Mutating a minibinder against a Planctomycetota transmembrane protein

The target is a transmembrane protein from Planctomycetota, possibly just one domain of it.

Target sequence: MTSKKLTLADLENNEPLPEILEAEWAKDQVLQLFADLSEGADVQHVQMKSTATDATVSLAEAASAFAADEAQAIQVRYVFENEMWCDTIMPGNPTTKIIRNRLPTG

Starting binder: QRFRFRRFRRSPFFYWWYLVIRERARREGLPLADANLMPTPEDVARVRRFYAENKGRMSPEQRREVQKMIRVMEELVAR

Predicted starting complex, target first:
């Protein structure tokens, strides 16, 4: 027996779709995002991929690595205004792609 | 002040990415708050199979958005 497959009905049933957002930002805008998260959000978890690692780090460590062009991907899970969010940050050139999605909460 | 919600646009089909990771966390016995939310090659394979099985029931716009999500997931795996 195989595991249960995702179906289109899973997307369409019972739950509003979570808010999922995307943007492409300049480096300075992303640095401001890290500052805003540090100041205004309750950060729950930060995951960072770099050349050799995929590890939990602090927000400050992720911001420093991003500033130094050392991060290959960063995800920040946080609470803001009583909702849980996840920002996935994909550094690039000339811009950084950000995917922001709401996570279900109680 | 100011998460920058302006300059974002909605992307409704990235939810499949989230669902696949949530199901993986459940299989691993982890609360979602403790799970690694970066996609794995297995997560990508599951979304690609789901897309292949359902693309005939999707509009061209829906197909484009899911394919965009798959490309983003694949890029994250490659990084």
């Amino acid at each position: 027996m195989t595991s249960k497959k995702l179906t289109l009905a899973d997307l369409e049933n019972n739950e509003p779709l979570p808010e999922i957002l995307e943007a492409e930002w300049a480096k300075d805008q992303v640095l401001q995002l890290f500052a805003d998260l540090s100041e205004g959000a309750d950060v729950q978890h930060v995951q960072m991929k770099s050349t050799a690692t995929d590890a939990t780090v602090s927000l400050a460590e992720a911001a420093s690595a991003f500033a130094a062009d050392e991060a290959q991907a960063i995800q920040v899970r946080y609470v803001f205004e009583n909702e849980m969010w996840c920002d996935t940050i994909m550094p690039g050139n000339p811009t950084t792609k950000i995917i922001r999605n709401r996570l279900p909460t109680g | 002040q100011r998460f920058r919600f302006r300059r974002f646009r909605r992307s409704p089909f990235f939810y499949w990415w989230y669902l696949v990771i949530r199901e993986r966390a459940r299989r691993e016995g982890l609360p979602l708050a403790d799970a690694n939310l970066m996609p794995t090659p297995e997560d990508v394979a599951r979304v690609r199979r789901f897309y292949a099985e359902n693309k005939g029931r999707m509009s061209p716009e829906q197909r484009r958005e899911v394919q965009k999500m798959i490309r983003v997931m694949e890029e994250l795996v490659a990084r």

All structures and changes in binding here come from prediction, not measurement.

Step 1. What does Phe5Trp/Phe13Lys/Ala33Pro/Phe50His do to the starting binder? Result: it is expected to enhance affinity and becomes the parent. In helix 1, Lys13 trades a hydrophobic contact with target Leu11 for a salt bridge to target Glu22. In the loops, Pro33 adds contact with target Met84, while Trp5 gives up the old packing against target Phe80 and Trp85. His50, in helix 2, loses target Thr7 and Leu8 but hydrogen-bonds to the backbone of target Leu6. The new charge pair plausibly helps, though no mutation is isolated.

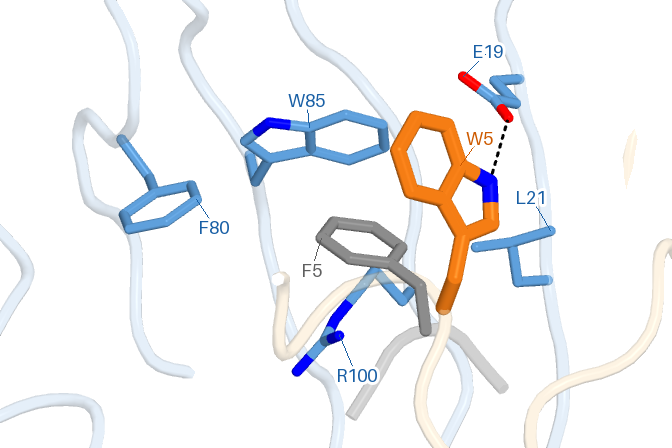
Phe5Trp, with the old side chain in gray, the new one in orange, and target residues including Leu21, Phe80 and Trp85 in blue. The close-ups each come from a single predicted structure, whose polar contacts are dashed; some don't hold up in repeat predictions, and the text doesn't count them.

Step 2. How does Phe3Met/Arg6Tyr/Arg10Trp/Arg22Tyr fare? Result: it underperforms the parent in silico. In the opening loop, Met3 keeps most of the phenylalanine's contacts and Tyr6 finds no lasting partner. Trp10 forfeits a salt bridge to target Glu19, and Tyr22, in helix 1, swaps one with target Glu15 for contact with target Pro104. Aromatic rings may be poor substitutes for positive charges beside these acids.

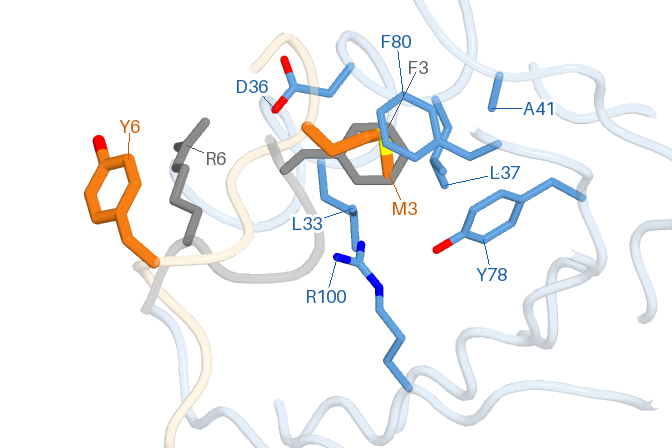
Phe3Met and Arg6Tyr near target Leu37, Tyr78 and Phe80.

Step 3. What about Arg2Ser/Arg10Lys/Leu37Tyr/Arg57Lys, all in loops? Result: it scores far below the parent, with no reliable binding mode. In the parent, Arg2 and Arg57 contribute little contact, and Lys10 preserves the charge facing target Glu19. That casts suspicion on Tyr37, which may not fit where leucine rests against target Cys86 and Leu103.

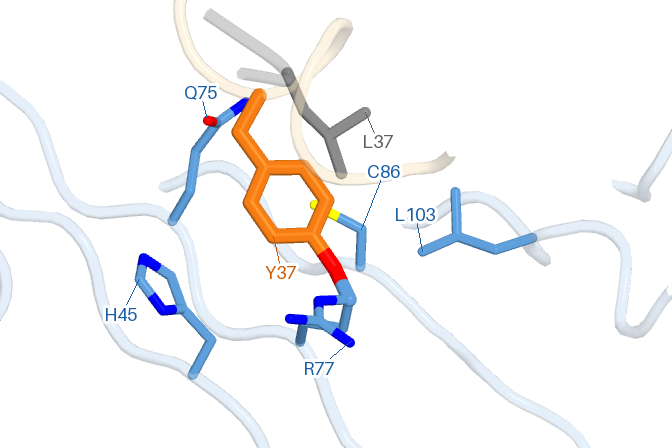
Leu37Tyr among target Gln75, Arg77, Cys86 and Leu103.

Step 4. Does Arg6Ser/Leu76Tyr make a difference? Result: it is expected to reduce affinity sharply, and the binder cannot be placed with confidence. The parent's Arg6 only grazes target Trp25. Its Leu76, in helix 3, lies against target Thr88 and Met90 and makes a backbone hydrogen bond to target Lys49, so it seems the likelier sensitive site.

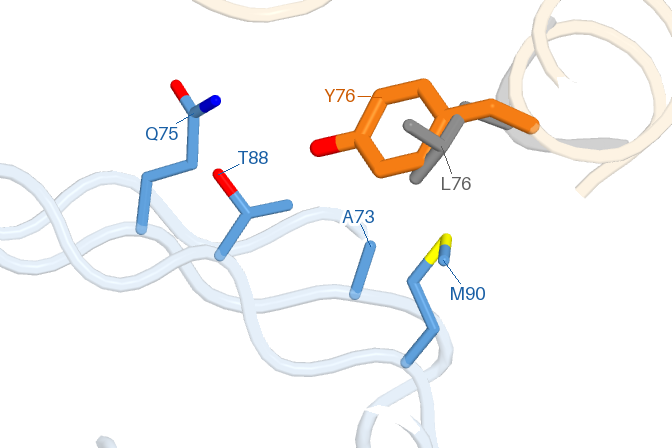
Leu76Tyr beside target Ala73, Thr88 and Met90.

Step 5. Where does Arg7Leu/Leu19Phe/Arg26Leu/Leu76Met land? Result: far below the parent in silico, without a dependable pose. The parent's loop residue Arg7 touches target Trp25, and in helix 1 Leu19 meets target Leu11 while Arg26 has no regular partner. Methionine keeps position 76 hydrophobic but changes its shape. With three contact sites altered, the cause stays open.

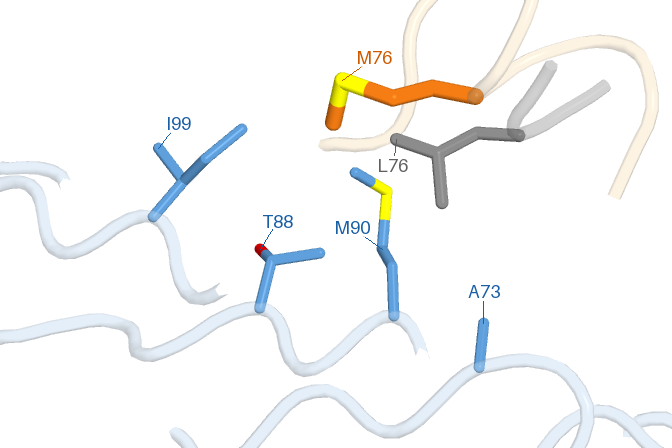
Leu76Met with target Thr88, Met90 and Ile99.

Step 6. What happens with Glu23Lys/Leu76Gly? Result: predicted affinity falls steeply, and no convincing complex emerges. Glu23, in helix 1, only brushes target Lys4, although lysine there could repel it. Gly76 removes the side chain that covers target Thr88 and Met90 and may also loosen helix 3.

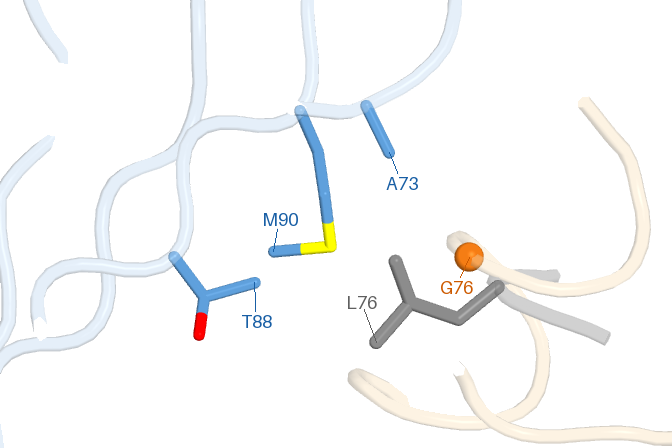
Leu76Gly next to target Ala73, Thr88 and Met90.

Step 7. How do the loop mutations Arg9Glu/Arg79Ser compare? Result: the pair heavily underperforms in silico, leaving the pose uncertain. The parent's Arg9 pairs backbone to backbone with target Glu22, so glutamate would bring like charges close. Arg79 hydrogen-bonds to the backbone of target Gln72 and Pro91 and lies along target Met90, a span serine probably cannot cover.

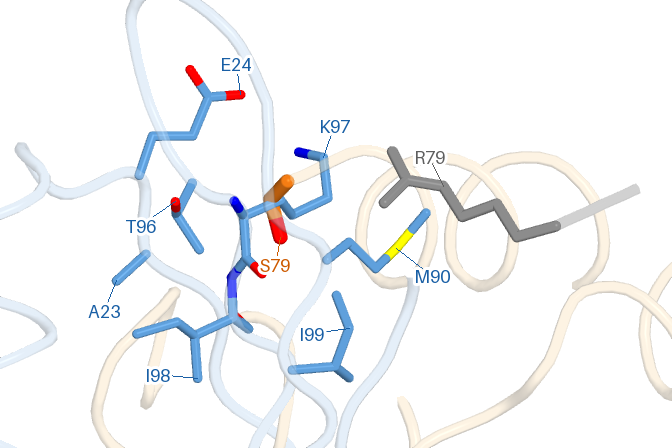
Arg79Ser, with the variant laid onto the parent's pose and target Met90, Lys97 and Ile99 drawn.

Step 8. And Arg10Glu/Glu23Gly/Leu37Trp/Leu76Glu? Result: it scores far below the parent and yields no trustworthy pose. Glu10 reverses the charge that pairs with target Glu19, Gly23 may weaken helix 1, Trp37 adds bulk at the site facing target Cys86, and Glu76 charges a hydrophobic contact with target Met90. Any of these could contribute.

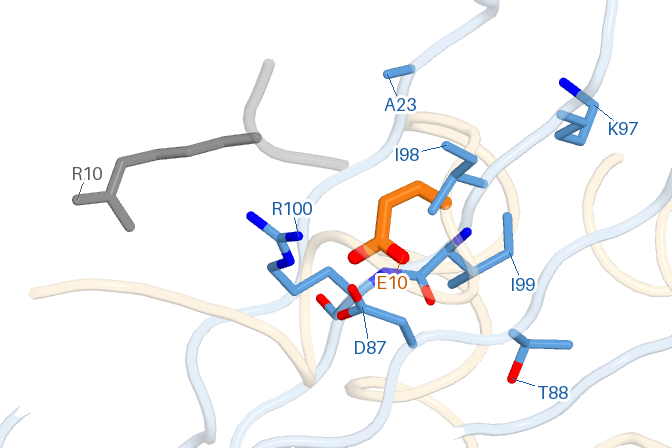
Arg10Glu, with the variant laid onto the parent's pose and target Ala23, Ile98 and Arg100 drawn.

Step 9. What comes of Arg2Gln/Phe8Gly in the opening loop? Result: it is expected to reduce affinity. Gln2 gains only a glancing contact with target Asp36. The parent's Phe8 nestles among target Leu21, Glu22, Ala23, Trp25, Ile98 and Arg100, and glycine holds none of them. The pose moves and the binder's Lys13 loses its salt bridge, suggesting that the ring anchors this loop.

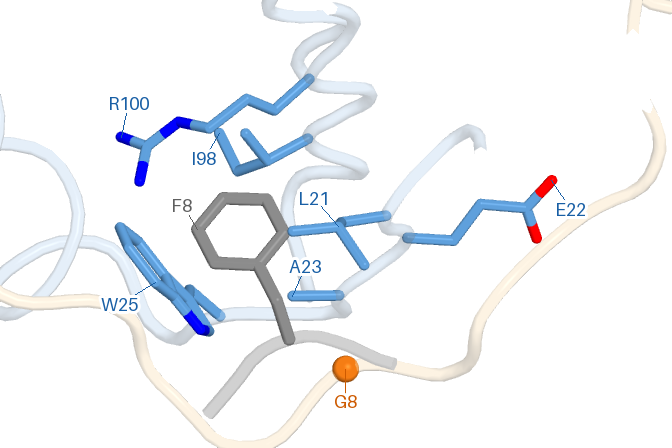
Phe8Gly amid target Leu21, Trp25, Ile98 and Arg100.

Step 10. How does Phe8Arg/Arg9Glu/Arg10Gly/Arg46Val perform? Result: it underperforms the parent in silico, in a shifted pose. Arg8 fails to take over the ring's contacts, so size alone seems insufficient there. Glu9 touches target Leu21 instead of pairing with target Glu22, and Gly10 drops the salt bridge to target Glu19. Position 46, in helix 2, is peripheral either way.

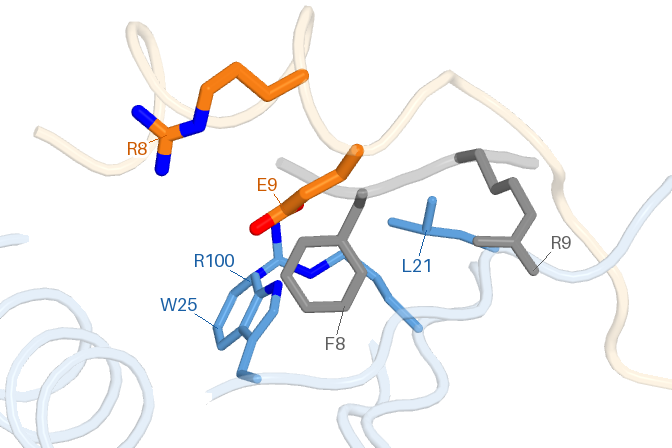
Phe8Arg and Arg9Glu, with the parent laid onto the new pose near target Leu21, Trp25 and Arg100.

Step 11. What is the effect of Tyr15Phe/Leu32Val? Result: it scores below the parent. Without its hydroxyl, position 15 in helix 1 keeps target Ile20 but loses target Leu11 and Leu17. The shorter Val32, in a loop, no longer reaches target Leu103 and Pro104. The binder's Tyr18 picks up those last two contacts, apparently without making up the loss.

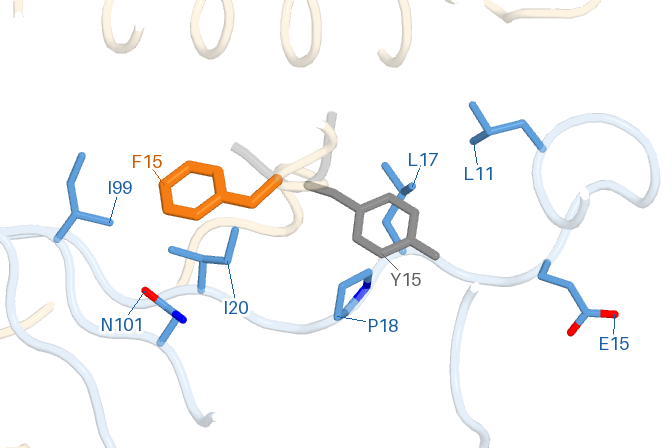
Tyr15Phe beside target Leu11, Leu17 and Ile20.

Step 12. What does Ile21Met/Pro33Ala bring? Result: the pair outperforms the parent in silico and replaces it. Position 21, in helix 1, has no stable contact with the target before or after. Ala33 restores the starting residue, keeping the backbone hydrogen bond to target Arg77 but releasing target Met84. Target Leu6 now meets the binder's Met58 instead of His50. These contacts do not explain the gain.

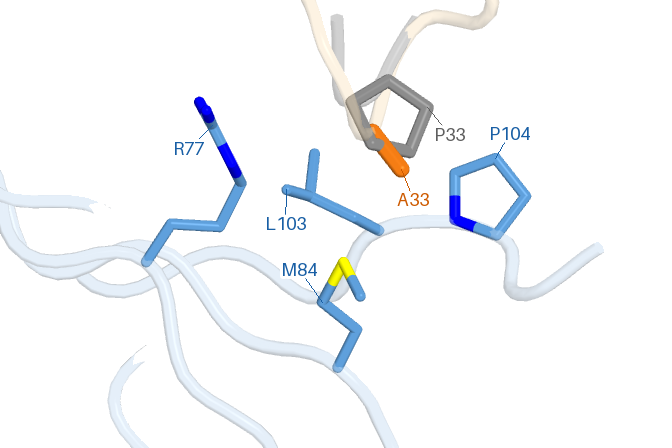
Pro33Ala near target Arg77 and Met84.

Step 13. How does this parent respond to Arg10Phe/Ala35Val/Leu37Arg/Met38Ile? Result: expected affinity drops sharply, with no credible pose. Phe10 cannot form the salt bridge to target Glu19. The other mutations alter a loop whose backbone hydrogen-bonds to target Gln75 and Arg77. Branched side chains at 35 and 38 may disturb that fit, and Arg37 puts a charge at a hydrophobic site.

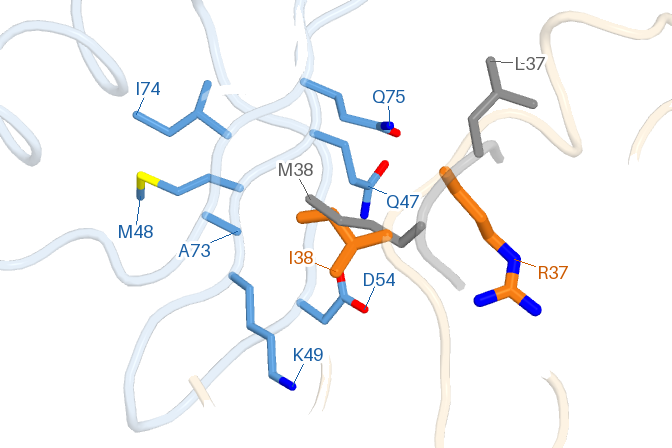
Met38Ile and Leu37Arg with target Gln47, Lys49, Ala73 and Gln75.

Step 14. What follows from Leu32Arg/Glu75Asp/Leu76Tyr/Arg79Lys? Result: it scores far below the parent, and the pose changes. Arg32 loses target Leu103 and Pro104. At the binder's C-terminal end, Asp75 and Lys79 both let go of target Met90, and Lys79 also loses the hydrogen bond to target Gln72. Tyr76 keeps the leucine's contacts and adds target Ala73, so tyrosine can fit here, and the damage may lie elsewhere.

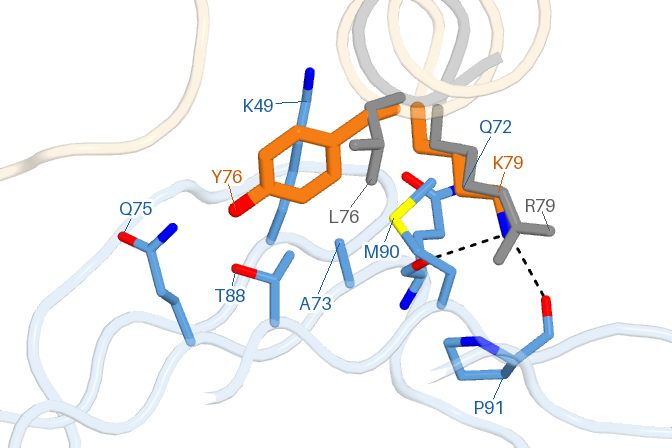
Arg79Lys and Leu76Tyr beside target Gln72, Thr88, Met90 and Pro91.

Step 15. How does Arg9Tyr/Trp16Val stack up? Result: it is expected to reduce affinity greatly. Tyr9 retains the backbone pairing with target Glu22 but not the salt bridge that arginine makes in this parent. In helix 1, Trp16 covers target Leu6, Thr7 and Leu8 and hydrogen-bonds to the backbone of the first. Valine, small and lacking a side-chain donor, does neither. Both losses could matter.

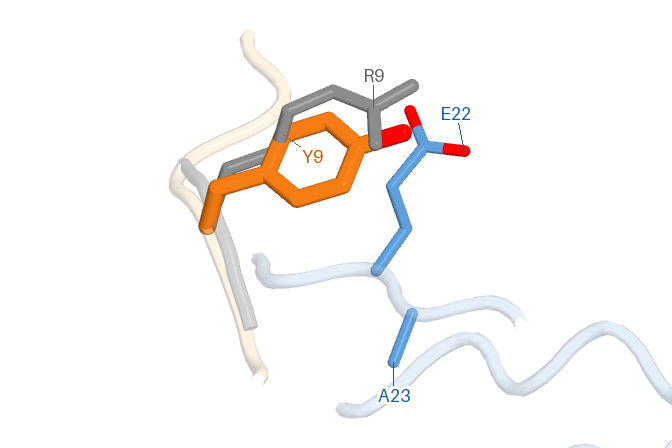
Arg9Tyr alongside target Glu22 and Ala23.

Step 16. What about Ser11Asn/Lys68Arg? Result: it falls far short of the parent in silico. Asn11, just before helix 1, keeps serine's hydrogen bonds to target Ile20 and Glu22, though it no longer packs against the latter. Arg68, in helix 3, gains a salt bridge to that glutamate while the binder's Lys13 loses its own. The two may compete, but the contacts hardly account for so large a drop.

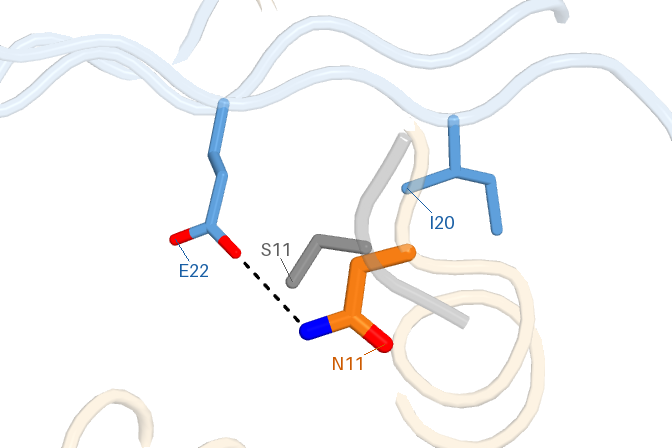
Ser11Asn next to target Ile20 and Glu22.

Step 17. Does Phe14Ala/His50Phe shift the balance? Result: it scores far below the parent. Ala14, in helix 1, still touches target Ile20 but loses target Glu22 and Ile99. Phe50, the starting residue, regains target Leu6 and Thr7. Since position 50 adds contact, the missing ring at 14 is the more obvious suspect, although the two are not separated.

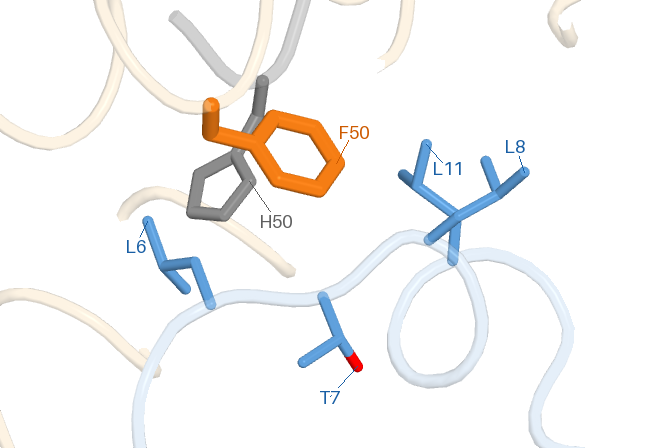
His50Phe with target Leu6, Thr7, Leu8 and Leu11.

Step 18. What does Lys13Leu/Ala33Glu do? Result: a large reduction in affinity is expected. Leu13 cannot form the salt bridge to target Glu22 and scarcely meets it. Glu33 keeps the backbone bond to target Arg77 and adds contact with target Met84, but no salt bridge. Together with step 1, this suggests that position 13 prefers a positive charge.

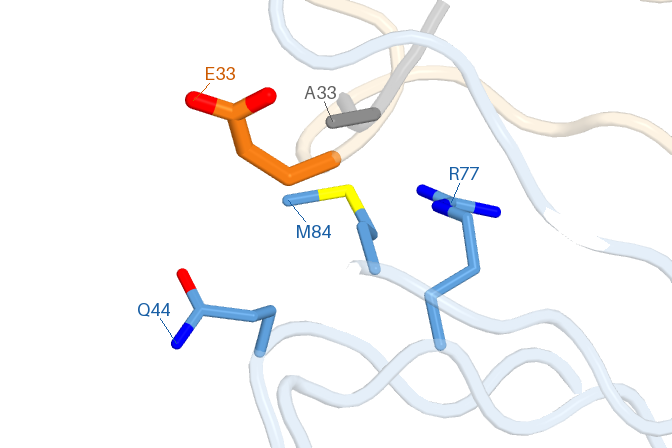
Ala33Glu, with the parent laid onto the new pose near target Gln44, Arg77 and Met84.

The best design is the one from step 12, carrying Phe5Trp/Phe13Lys/Ile21Met/Phe50His relative to the start. It far outperforms the starting binder in silico, with a confidently predicted interface in which Trp5 now rests against target Leu21, Trp85 and Arg100.

Final binder: QRFRWRRFRRSPKFYWWYLVMRERARREGLPLADANLMPTPEDVARVRRHYAENKGRMSPEQRREVQKMIRVMEELVAR

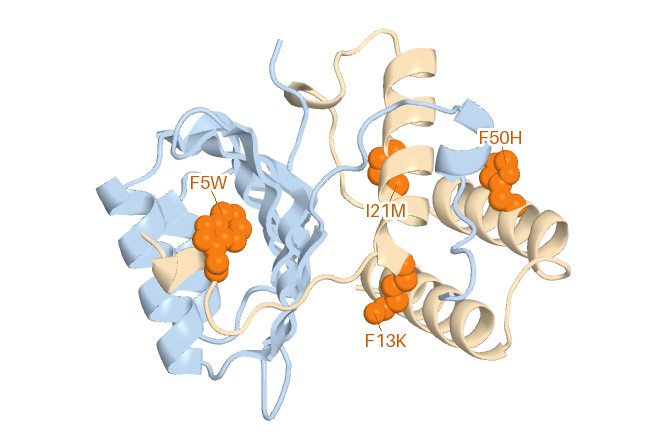
The final complex, with the target in pale blue, the binder in pale orange and side chains that differ from the start as orange spheres.

What does this target want from a binder? Every step combines mutations, so single-position preferences are inferences. The predictions favor positive side chains along the target's acidic stretch: binder Arg9 and Lys13 at target Glu22, Arg10 at target Glu19, and Arg22 at target Glu15. They also favor aromatic anchors, with binder Phe8 beside target Trp25 and Ile98, Phe14 and Tyr15 around target Ile20, and Trp16 over target Leu6 to Leu8.

Elsewhere, the favored binder keeps hydrophobic Leu32, Leu37 and Met38 on the loop that hydrogen-bonds to target Gln75 and Arg77. It surrounds target Met90 with Leu76 and the long side chains of Glu75 and Arg79. The predictions argue against shrinking the aromatic anchors, removing or reversing the positive charges, and putting bulk or charge at binder position 37. Even conservative swaps deserve caution near target Glu22 and Met90, where a new contact does not guarantee better predicted affinity.